# Fitting a nanobody to a charged, helical microvirus protein

Charged and nonpolar groups lie side by side at this site. Its helices present lysines, arginines and carboxylates among a few aromatic rings, so a binder must cover nonpolar surface without stranding a charge away from water. The target is a nonstructural protein from an unclassified member of the Microviridae, possibly just one domain of it, and the binder is a 123-residue nanobody. Every structure and binding effect described here is computed, not measured.

Target sequence: MKTWNVRDQTDTTLATTLARTYKEIEATYKHVRTAATIEDAEFYIDMVFRKKAFANDIEMEQIRRRINNGEEE

Starting nanobody: QVQLQESGGGLVQAGGSLRLSCAASERTYRLNDIGWFRQAPGREREFLAQINLIEDTTYYAESVKDRTTISRDNAKNTVYLEMNNLNADDTGIYFCAATDLGPLRDPGNADYWGQGTQVTVSS

Numbering runs sequentially along each chain rather than following an antibody scheme. Each candidate is made from, and compared with, the baseline, the best design so far.

## CDR3 and its partners in the other loops

The first candidate puts threonine in place of the binder's Asn109, which rests against target Trp4. This is predicted to be damaging. No reliable binding pose emerges, so the contacts cannot tell us why, and asparagine stays.

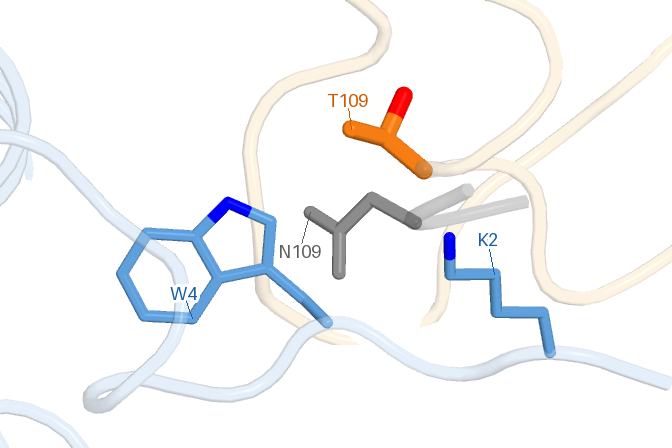
Threonine in place of Asn109 near target Lys2 and Trp4, with the old side chain gray, the new one orange and target residues blue. In every panel, a dashed line is a polar contact in that particular model; the text follows the consensus of the predictions, so the two can differ.

Next comes lysine in place of the binder's Leu101, which packs against target Lys51 and Phe54. The substitution is expected to hurt badly. The model cannot settle on a complex, but a positive charge beside target Arg50 and Lys51 is a plausible liability.

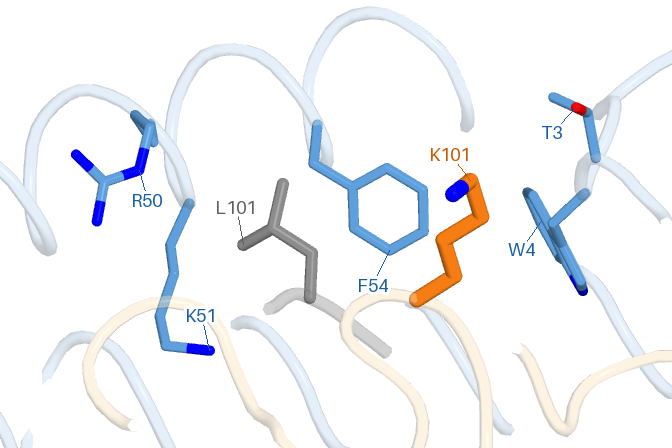
Lysine in place of Leu101, with target Thr3, Trp4, Arg50, Lys51 and Phe54.

Three CDR3 residues without a persistent target contact change together: serine in place of Thr99, leucine in place of Arg105 and asparagine in place of Pro107. The combination is predicted to be damaging, and its placement is uncertain. Perhaps these residues help shape the loop, though their effects cannot be separated.

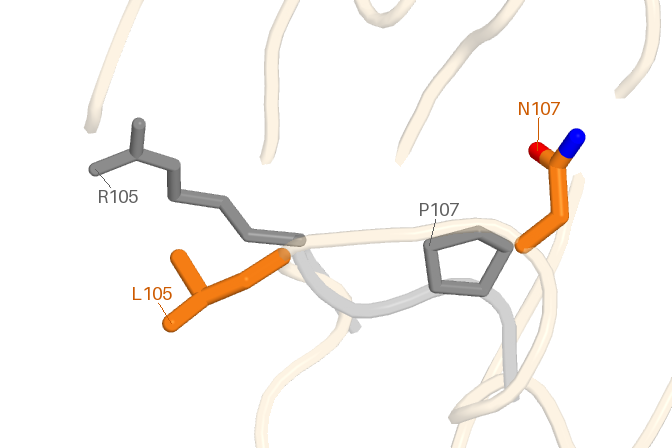
Asparagine in place of Pro107 and leucine in place of Arg105, with no target residue near enough to draw.

Another candidate has glutamate in place of Asn32, tyrosine in place of Glu55 and tryptophan in place of Leu101. In the baseline, Asn32 hydrogen-bonds to target Glu24 and Lys51, Glu55 grazes target Lys23 and Ala27, and Leu101 lies on target Lys51 and Phe54. We expect this set to hurt. Without a dependable pose, repulsion from Glu24 and crowding by the rings remain guesses.

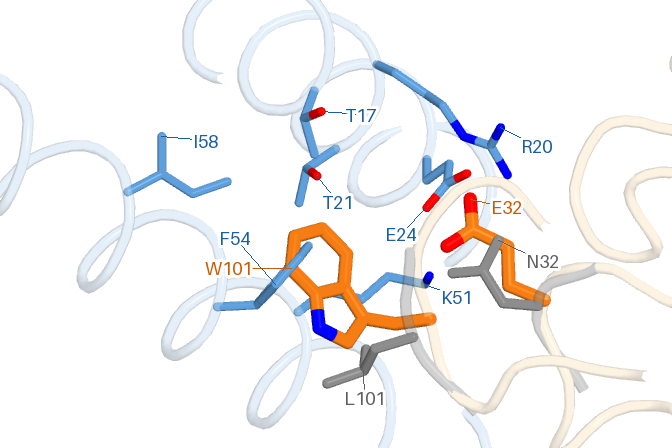
Tryptophan in place of Leu101 and glutamate in place of Asn32, overlaid on the earlier pose near target Arg20, Glu24, Lys51 and Phe54.

The binder's Arg30 forms salt bridges with target Glu39 and Asp40 and lies against Phe43. Asparagine in its place is predicted to be damaging. No clear pose results, but a short, neutral amide presumably lacks the reach and charge to serve that acidic patch.

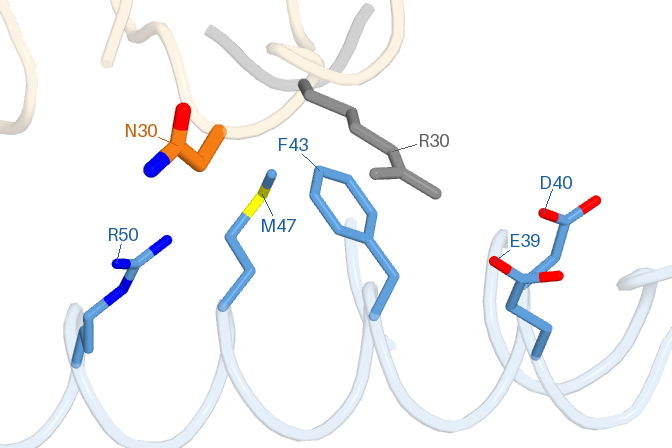
Asparagine in place of Arg30, with target Glu39, Asp40 and Phe43.

Now consider isoleucine in place of Leu101, the binder residue on target Lys51 and Phe54. This is predicted to be advantageous, and it becomes the baseline. Ile101 keeps that packing, adds target Arg50 and makes a backbone hydrogen bond to target Lys2. Nearby, the binder's Pro103 settles on target Thr17 and Phe54, and its Asn109 on Lys2. Branching close to the backbone may hold CDR3 in a better-fitting shape.

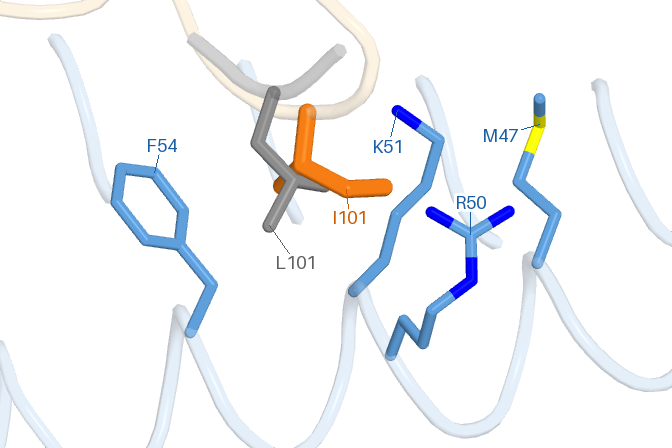
Isoleucine in place of Leu101, among target Met47, Arg50, Lys51 and Phe54.

The following candidate has aspartate in place of that Ile101, glutamine in place of Ala110, which brushes target Lys2, and glutamate in place of Asp111, which forms a salt bridge with the same lysine. Together they are expected to hurt. Asp101 still touches target Phe54 but leaves Arg50 and Lys51, Gln110 only skims the target's N-terminus, and Glu111 loses the salt bridge. The binder's Pro103 also lifts away. An acid apparently does not replace nonpolar packing here, although the blame may be shared.

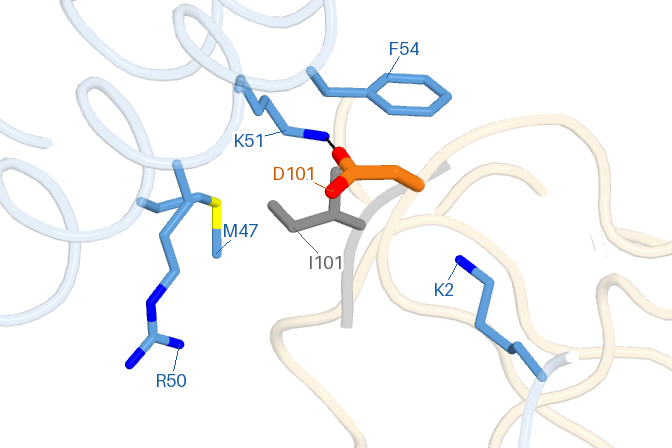
Aspartate in place of Ile101, with target Lys2, Arg50, Lys51 and Phe54.

Tryptophan then goes in place of both Arg30 and Ile101, with glutamate in place of Asp106. The old residues engage, respectively, the target's acidic patch, the surface around its Phe54, and its Trp4. The predicted damage is severe. No convincing complex forms, possibly because bulky rings disturb two anchoring points at once.

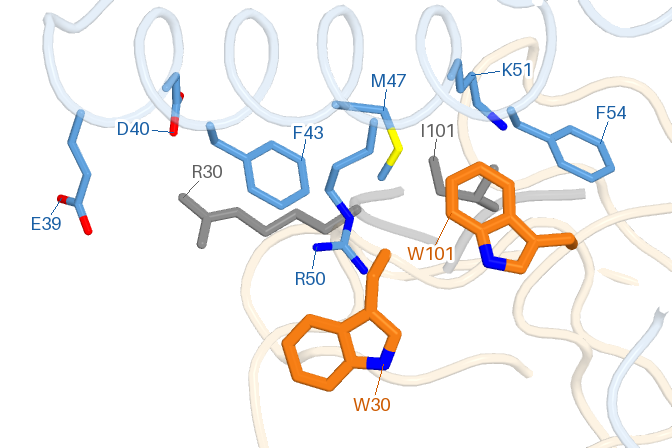
Tryptophans in place of Ile101 and Arg30, near target Glu39, Asp40, Phe43, Lys51 and Phe54.

## CDR2 and the face around target Glu24

The binder's Ile54 packs on target Glu24, Ala27, Met47 and Lys51, and its backbone hydrogen-bonds to His31. Leucine in its place is predicted to be tolerated, with no clear gain, so isoleucine is kept. The pose shifts: Leu54 lies on target Lys23, Glu24 and Ala27, while the binder's Arg30 trades its salt bridges for contact with target His31. The old and new contacts seem roughly to balance.

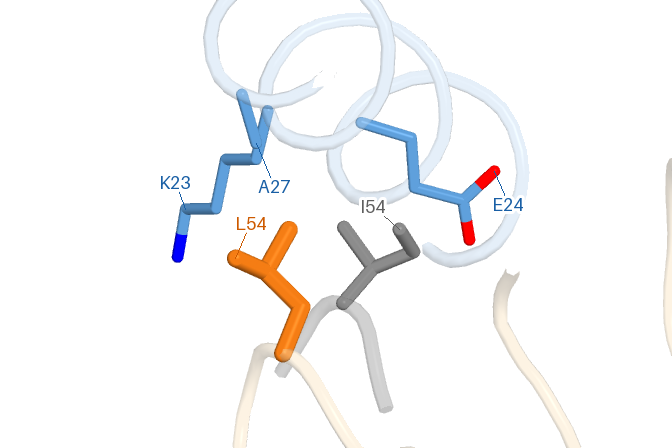
Leucine in place of Ile54, with the old binder overlaid on the new pose beside target Lys23, Glu24 and Ala27.

One candidate combines glutamate in place of Asp33, leucine in place of Glu55 and glycine in place of Asp106. Beforehand, Asp33 pairs with target Arg20 while sitting near Glu24, Glu55 pairs with target Lys23, and Asp106 packs on and hydrogen-bonds to target Trp4. The set is expected to help, and all three substitutions enter the baseline.

Those salt bridges disappear, and Gly106 makes no lasting contact. Instead, Leu55 lies along target Lys23 and Glu24, Ile54 gains packing on target His31, and Pro103 reaches target Trp4. Covering the hydrocarbon stems of charged residues may be worth more than exposed ion pairs, but no single substitution can take the credit.

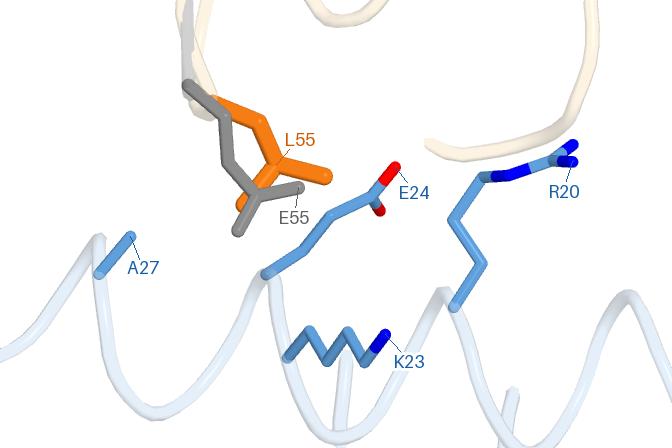
Leucine in place of Glu55, with target Arg20, Lys23, Glu24 and Ala27.

Next are phenylalanine in place of Ile54, tyrosine in place of Ile101 and leucine in place of Pro103. Ile54 currently covers target Glu24, Ala27, His31 and Met47, Ile101 covers Arg50, Lys51 and Phe54, and Pro103 covers Trp4, Thr17 and Phe54. This is predicted to be highly damaging. The new ring at binder position 54 loses target Ala27 and His31 while finding Thr28 and Lys51. Tyr101 retains only target Phe54, and Leu103 moves to target Arg20. Larger side chains probably spoil a close fit.

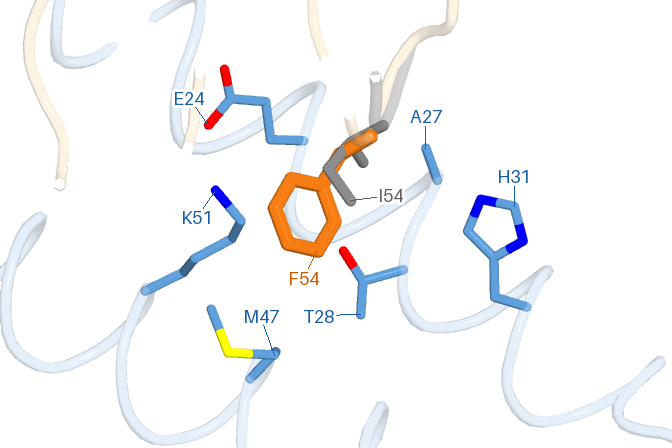
Phenylalanine in place of Ile54, among target Glu24, Ala27, Thr28, His31, Met47 and Lys51.

Tryptophan in place of both Arg30 and Asn32 comes with glutamine in place of Gly108. Here the arginine engages target Asp40 and Phe43, the asparagine bonds to target Lys51, and the glycine skirts target Lys2 to Trp4. The candidate is expected to hurt considerably. Trp30 keeps Phe43 without the salt bridge, Trp32 packs on target Thr21, Lys51 and Phe54, and Gln108 meets Lys2. Meanwhile Ile54 loses target Glu24 and His31, suggesting that the added bulk displaces CDR2.

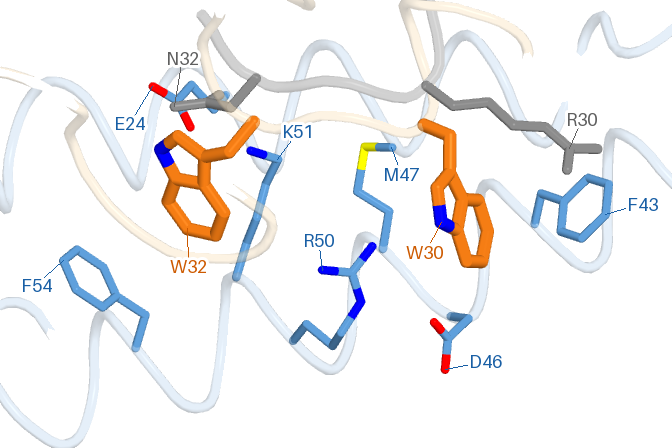
Tryptophans in place of Arg30 and Asn32, near target Glu24, Phe43, Lys51 and Phe54.

Leucine in place of Ile54 returns, now with phenylalanine in place of Leu55 and lysine in place of Gly108. The first two original residues cover the target from Lys23 to His31, while the glycine just reaches its N-terminal loop. Heavy damage is predicted, and no pose can be trusted. Leu54 alone was tolerated on an earlier baseline, so suspicion leans toward the other two.

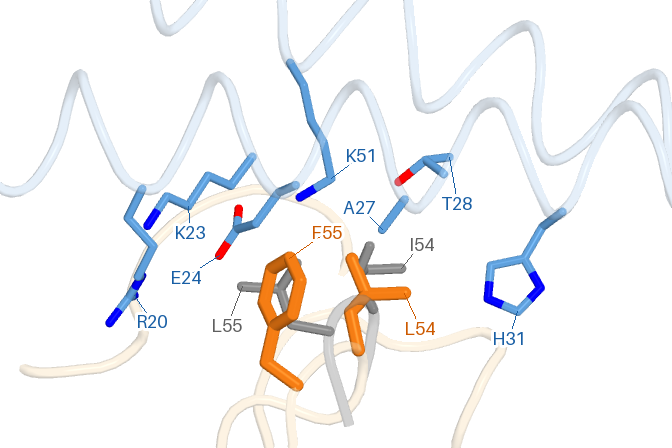
Leucine in place of Ile54 and phenylalanine in place of Leu55, near target Lys23, Glu24, Ala27 and His31.

The binder's Asn52 hydrogen-bonds to target Glu24. With lysine in its place, predicted binding is hurt badly. Rather than pairing with the glutamate, Lys52 ends up near target Arg20, and Ile54 slips off target Ala27. A short, neutral donor likely suits this spot because it reaches the acid without repelling the neighboring arginine.

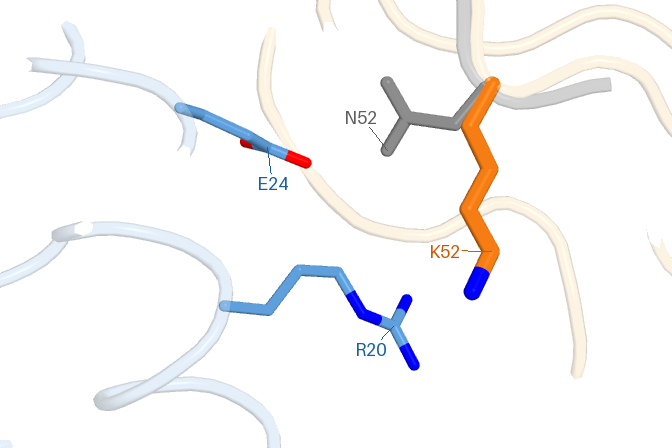
Lysine in place of Asn52, with target Arg20 and Glu24.

## CDR1 and the neighboring loop contacts

This candidate has valine in place of Tyr29, which hydrogen-bonds to target Asp40, and phenylalanines in place of Leu31 and Leu53, neither of which holds a steady contact. It is predicted to be advantageous and becomes the baseline. Val29 makes a backbone hydrogen bond to target Tyr44, Phe31 stays off the target, and Phe53 only grazes target His31. These contacts explain little, and the benefit may come from packing within the nanobody's loops.

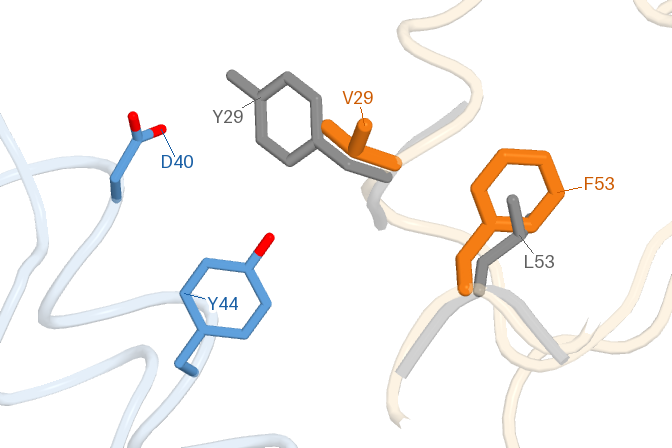
Valine in place of Tyr29 and phenylalanine in place of Leu53, with target Asp40 and Tyr44.

Phenylalanine in place of the binder's Leu55, which lies on target Lys23 and Glu24, is now tried alone. It is expected to hurt greatly. The ring keeps those contacts and adds target Ala27, but neighboring Ile54 gives up its packing on target His31 and picks up Lys51. The extra bulk may push CDR2 out of register.

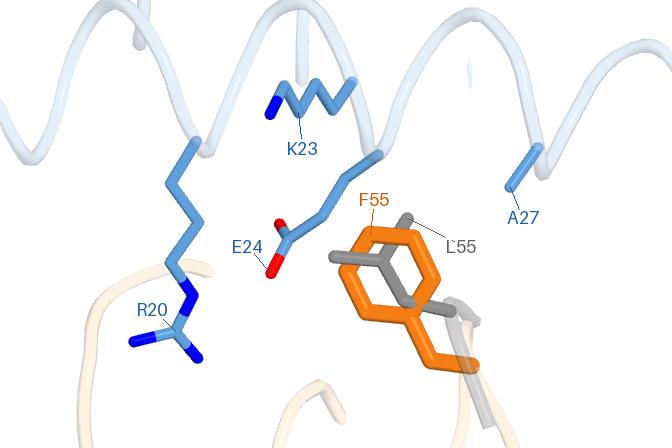
Phenylalanine in place of Leu55, with target Arg20, Lys23, Glu24 and Ala27.

Proline in place of Asn52 is combined with methionine in place of both Leu55 and Pro107. The originals respectively bond to target Glu24, pack on Lys23 and Glu24, and make a backbone hydrogen bond to Gln9. The prediction is strongly damaging. Met55 preserves its packing, but Pro52 has no stable contact and Met107 exchanges Gln9 for target Trp4. The lost hydrogen bond at position 52 is a reasonable suspect, given the lysine result.

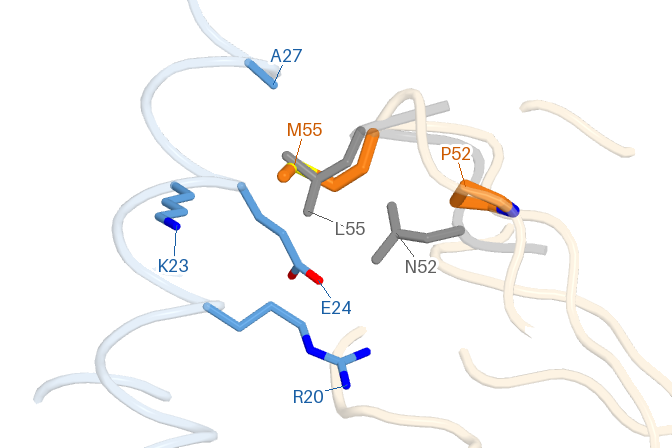
Methionine in place of Leu55 and proline in place of Asn52, with target Arg20, Lys23, Glu24 and Ala27.

Leucine goes back in place of Ile101, which packs on target Arg50, Lys51 and Phe54 and bonds to Lys51 through its backbone. The reversal is predicted to be damaging. Leu101 touches the same residues but lacks the hydrogen bond, while Arg30 loses its salt bridge to target Asp40 and Ile54 leaves target His31. Branching at position 101 appears to influence how the whole nanobody sits.

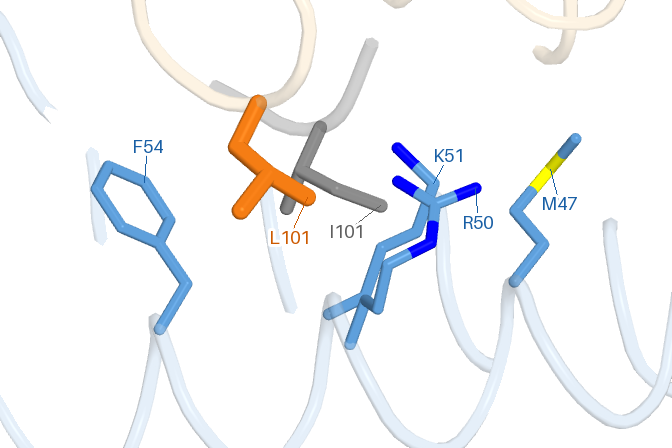
Leucine in place of Ile101, among target Met47, Arg50, Lys51 and Phe54.

The binder's Glu33 sits close to the like charge of target Glu24. Tyrosine in its place is expected to hurt substantially. The ring makes only glancing contact with target Arg20 and Glu24, while Ile54 loses target His31 and Ile101 loses its hydrogen bond to target Lys51. Any relief from repulsion seems outweighed by the cost of accommodating the ring.

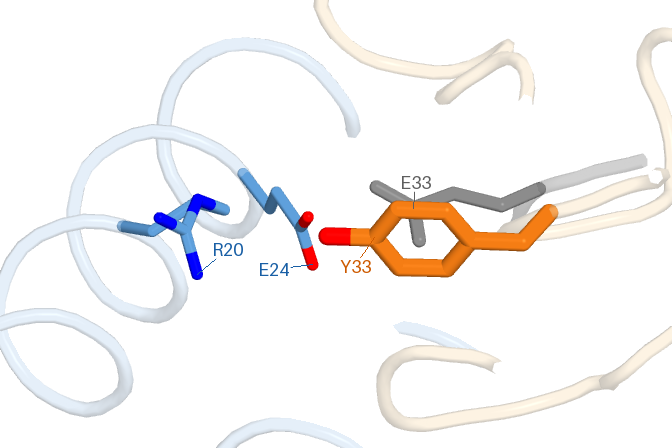
Tyrosine in place of Glu33, with target Arg20 and Glu24.

## The whole interface

The best design carries Val29, Phe31, Glu33, Phe53, Leu55, Ile101 and Gly106. It is predicted to bind far better than the starting nanobody, with a confidently modelled interface.

Final nanobody: QVQLQESGGGLVQAGGSLRLSCAASERTVRFNEIGWFRQAPGREREFLAQINFILDTTYYAESVKDRTTISRDNAKNTVYLEMNNLNADDTGIYFCAATDIGPLRGPGNADYWGQGTQVTVSS

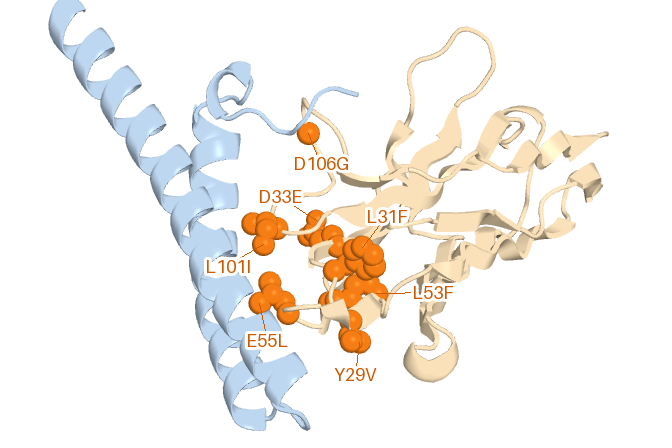
The final complex, with the target pale blue, the binder pale orange and side chains that differ from the start as orange spheres.

The predictions favor compact, branched aliphatic side chains against this target's helices. Binder position 101 prefers isoleucine on target Arg50, Lys51 and Phe54, with Pro103 alongside on target Trp4, Thr17 and Phe54. Position 54 suits isoleucine, or leucine in a shifted pose, and position 55 suits leucine across target Lys23 and Glu24.

The favored polar contacts are specific. The binder's Arg27 and Arg30 serve the acidic patch at target Glu39 and Asp40, while its short, neutral Asn32 and Asn52 bond to target Lys51 and Glu24, respectively. Position 33 does better with glutamate than tyrosine despite the nearby acid, and Pro107 and Asn109 hold the target's N-terminal region through backbone hydrogen bonds.

The predictions argue against lysine at binder positions 52 and 101, removing Arg30, and aromatic rings at 33 and 55. Rings at 30, 32, 54 and 101 also fare poorly, though only tested in combinations. On this surface, extra bulk is disfavored when it unseats the contacts of neighboring residues.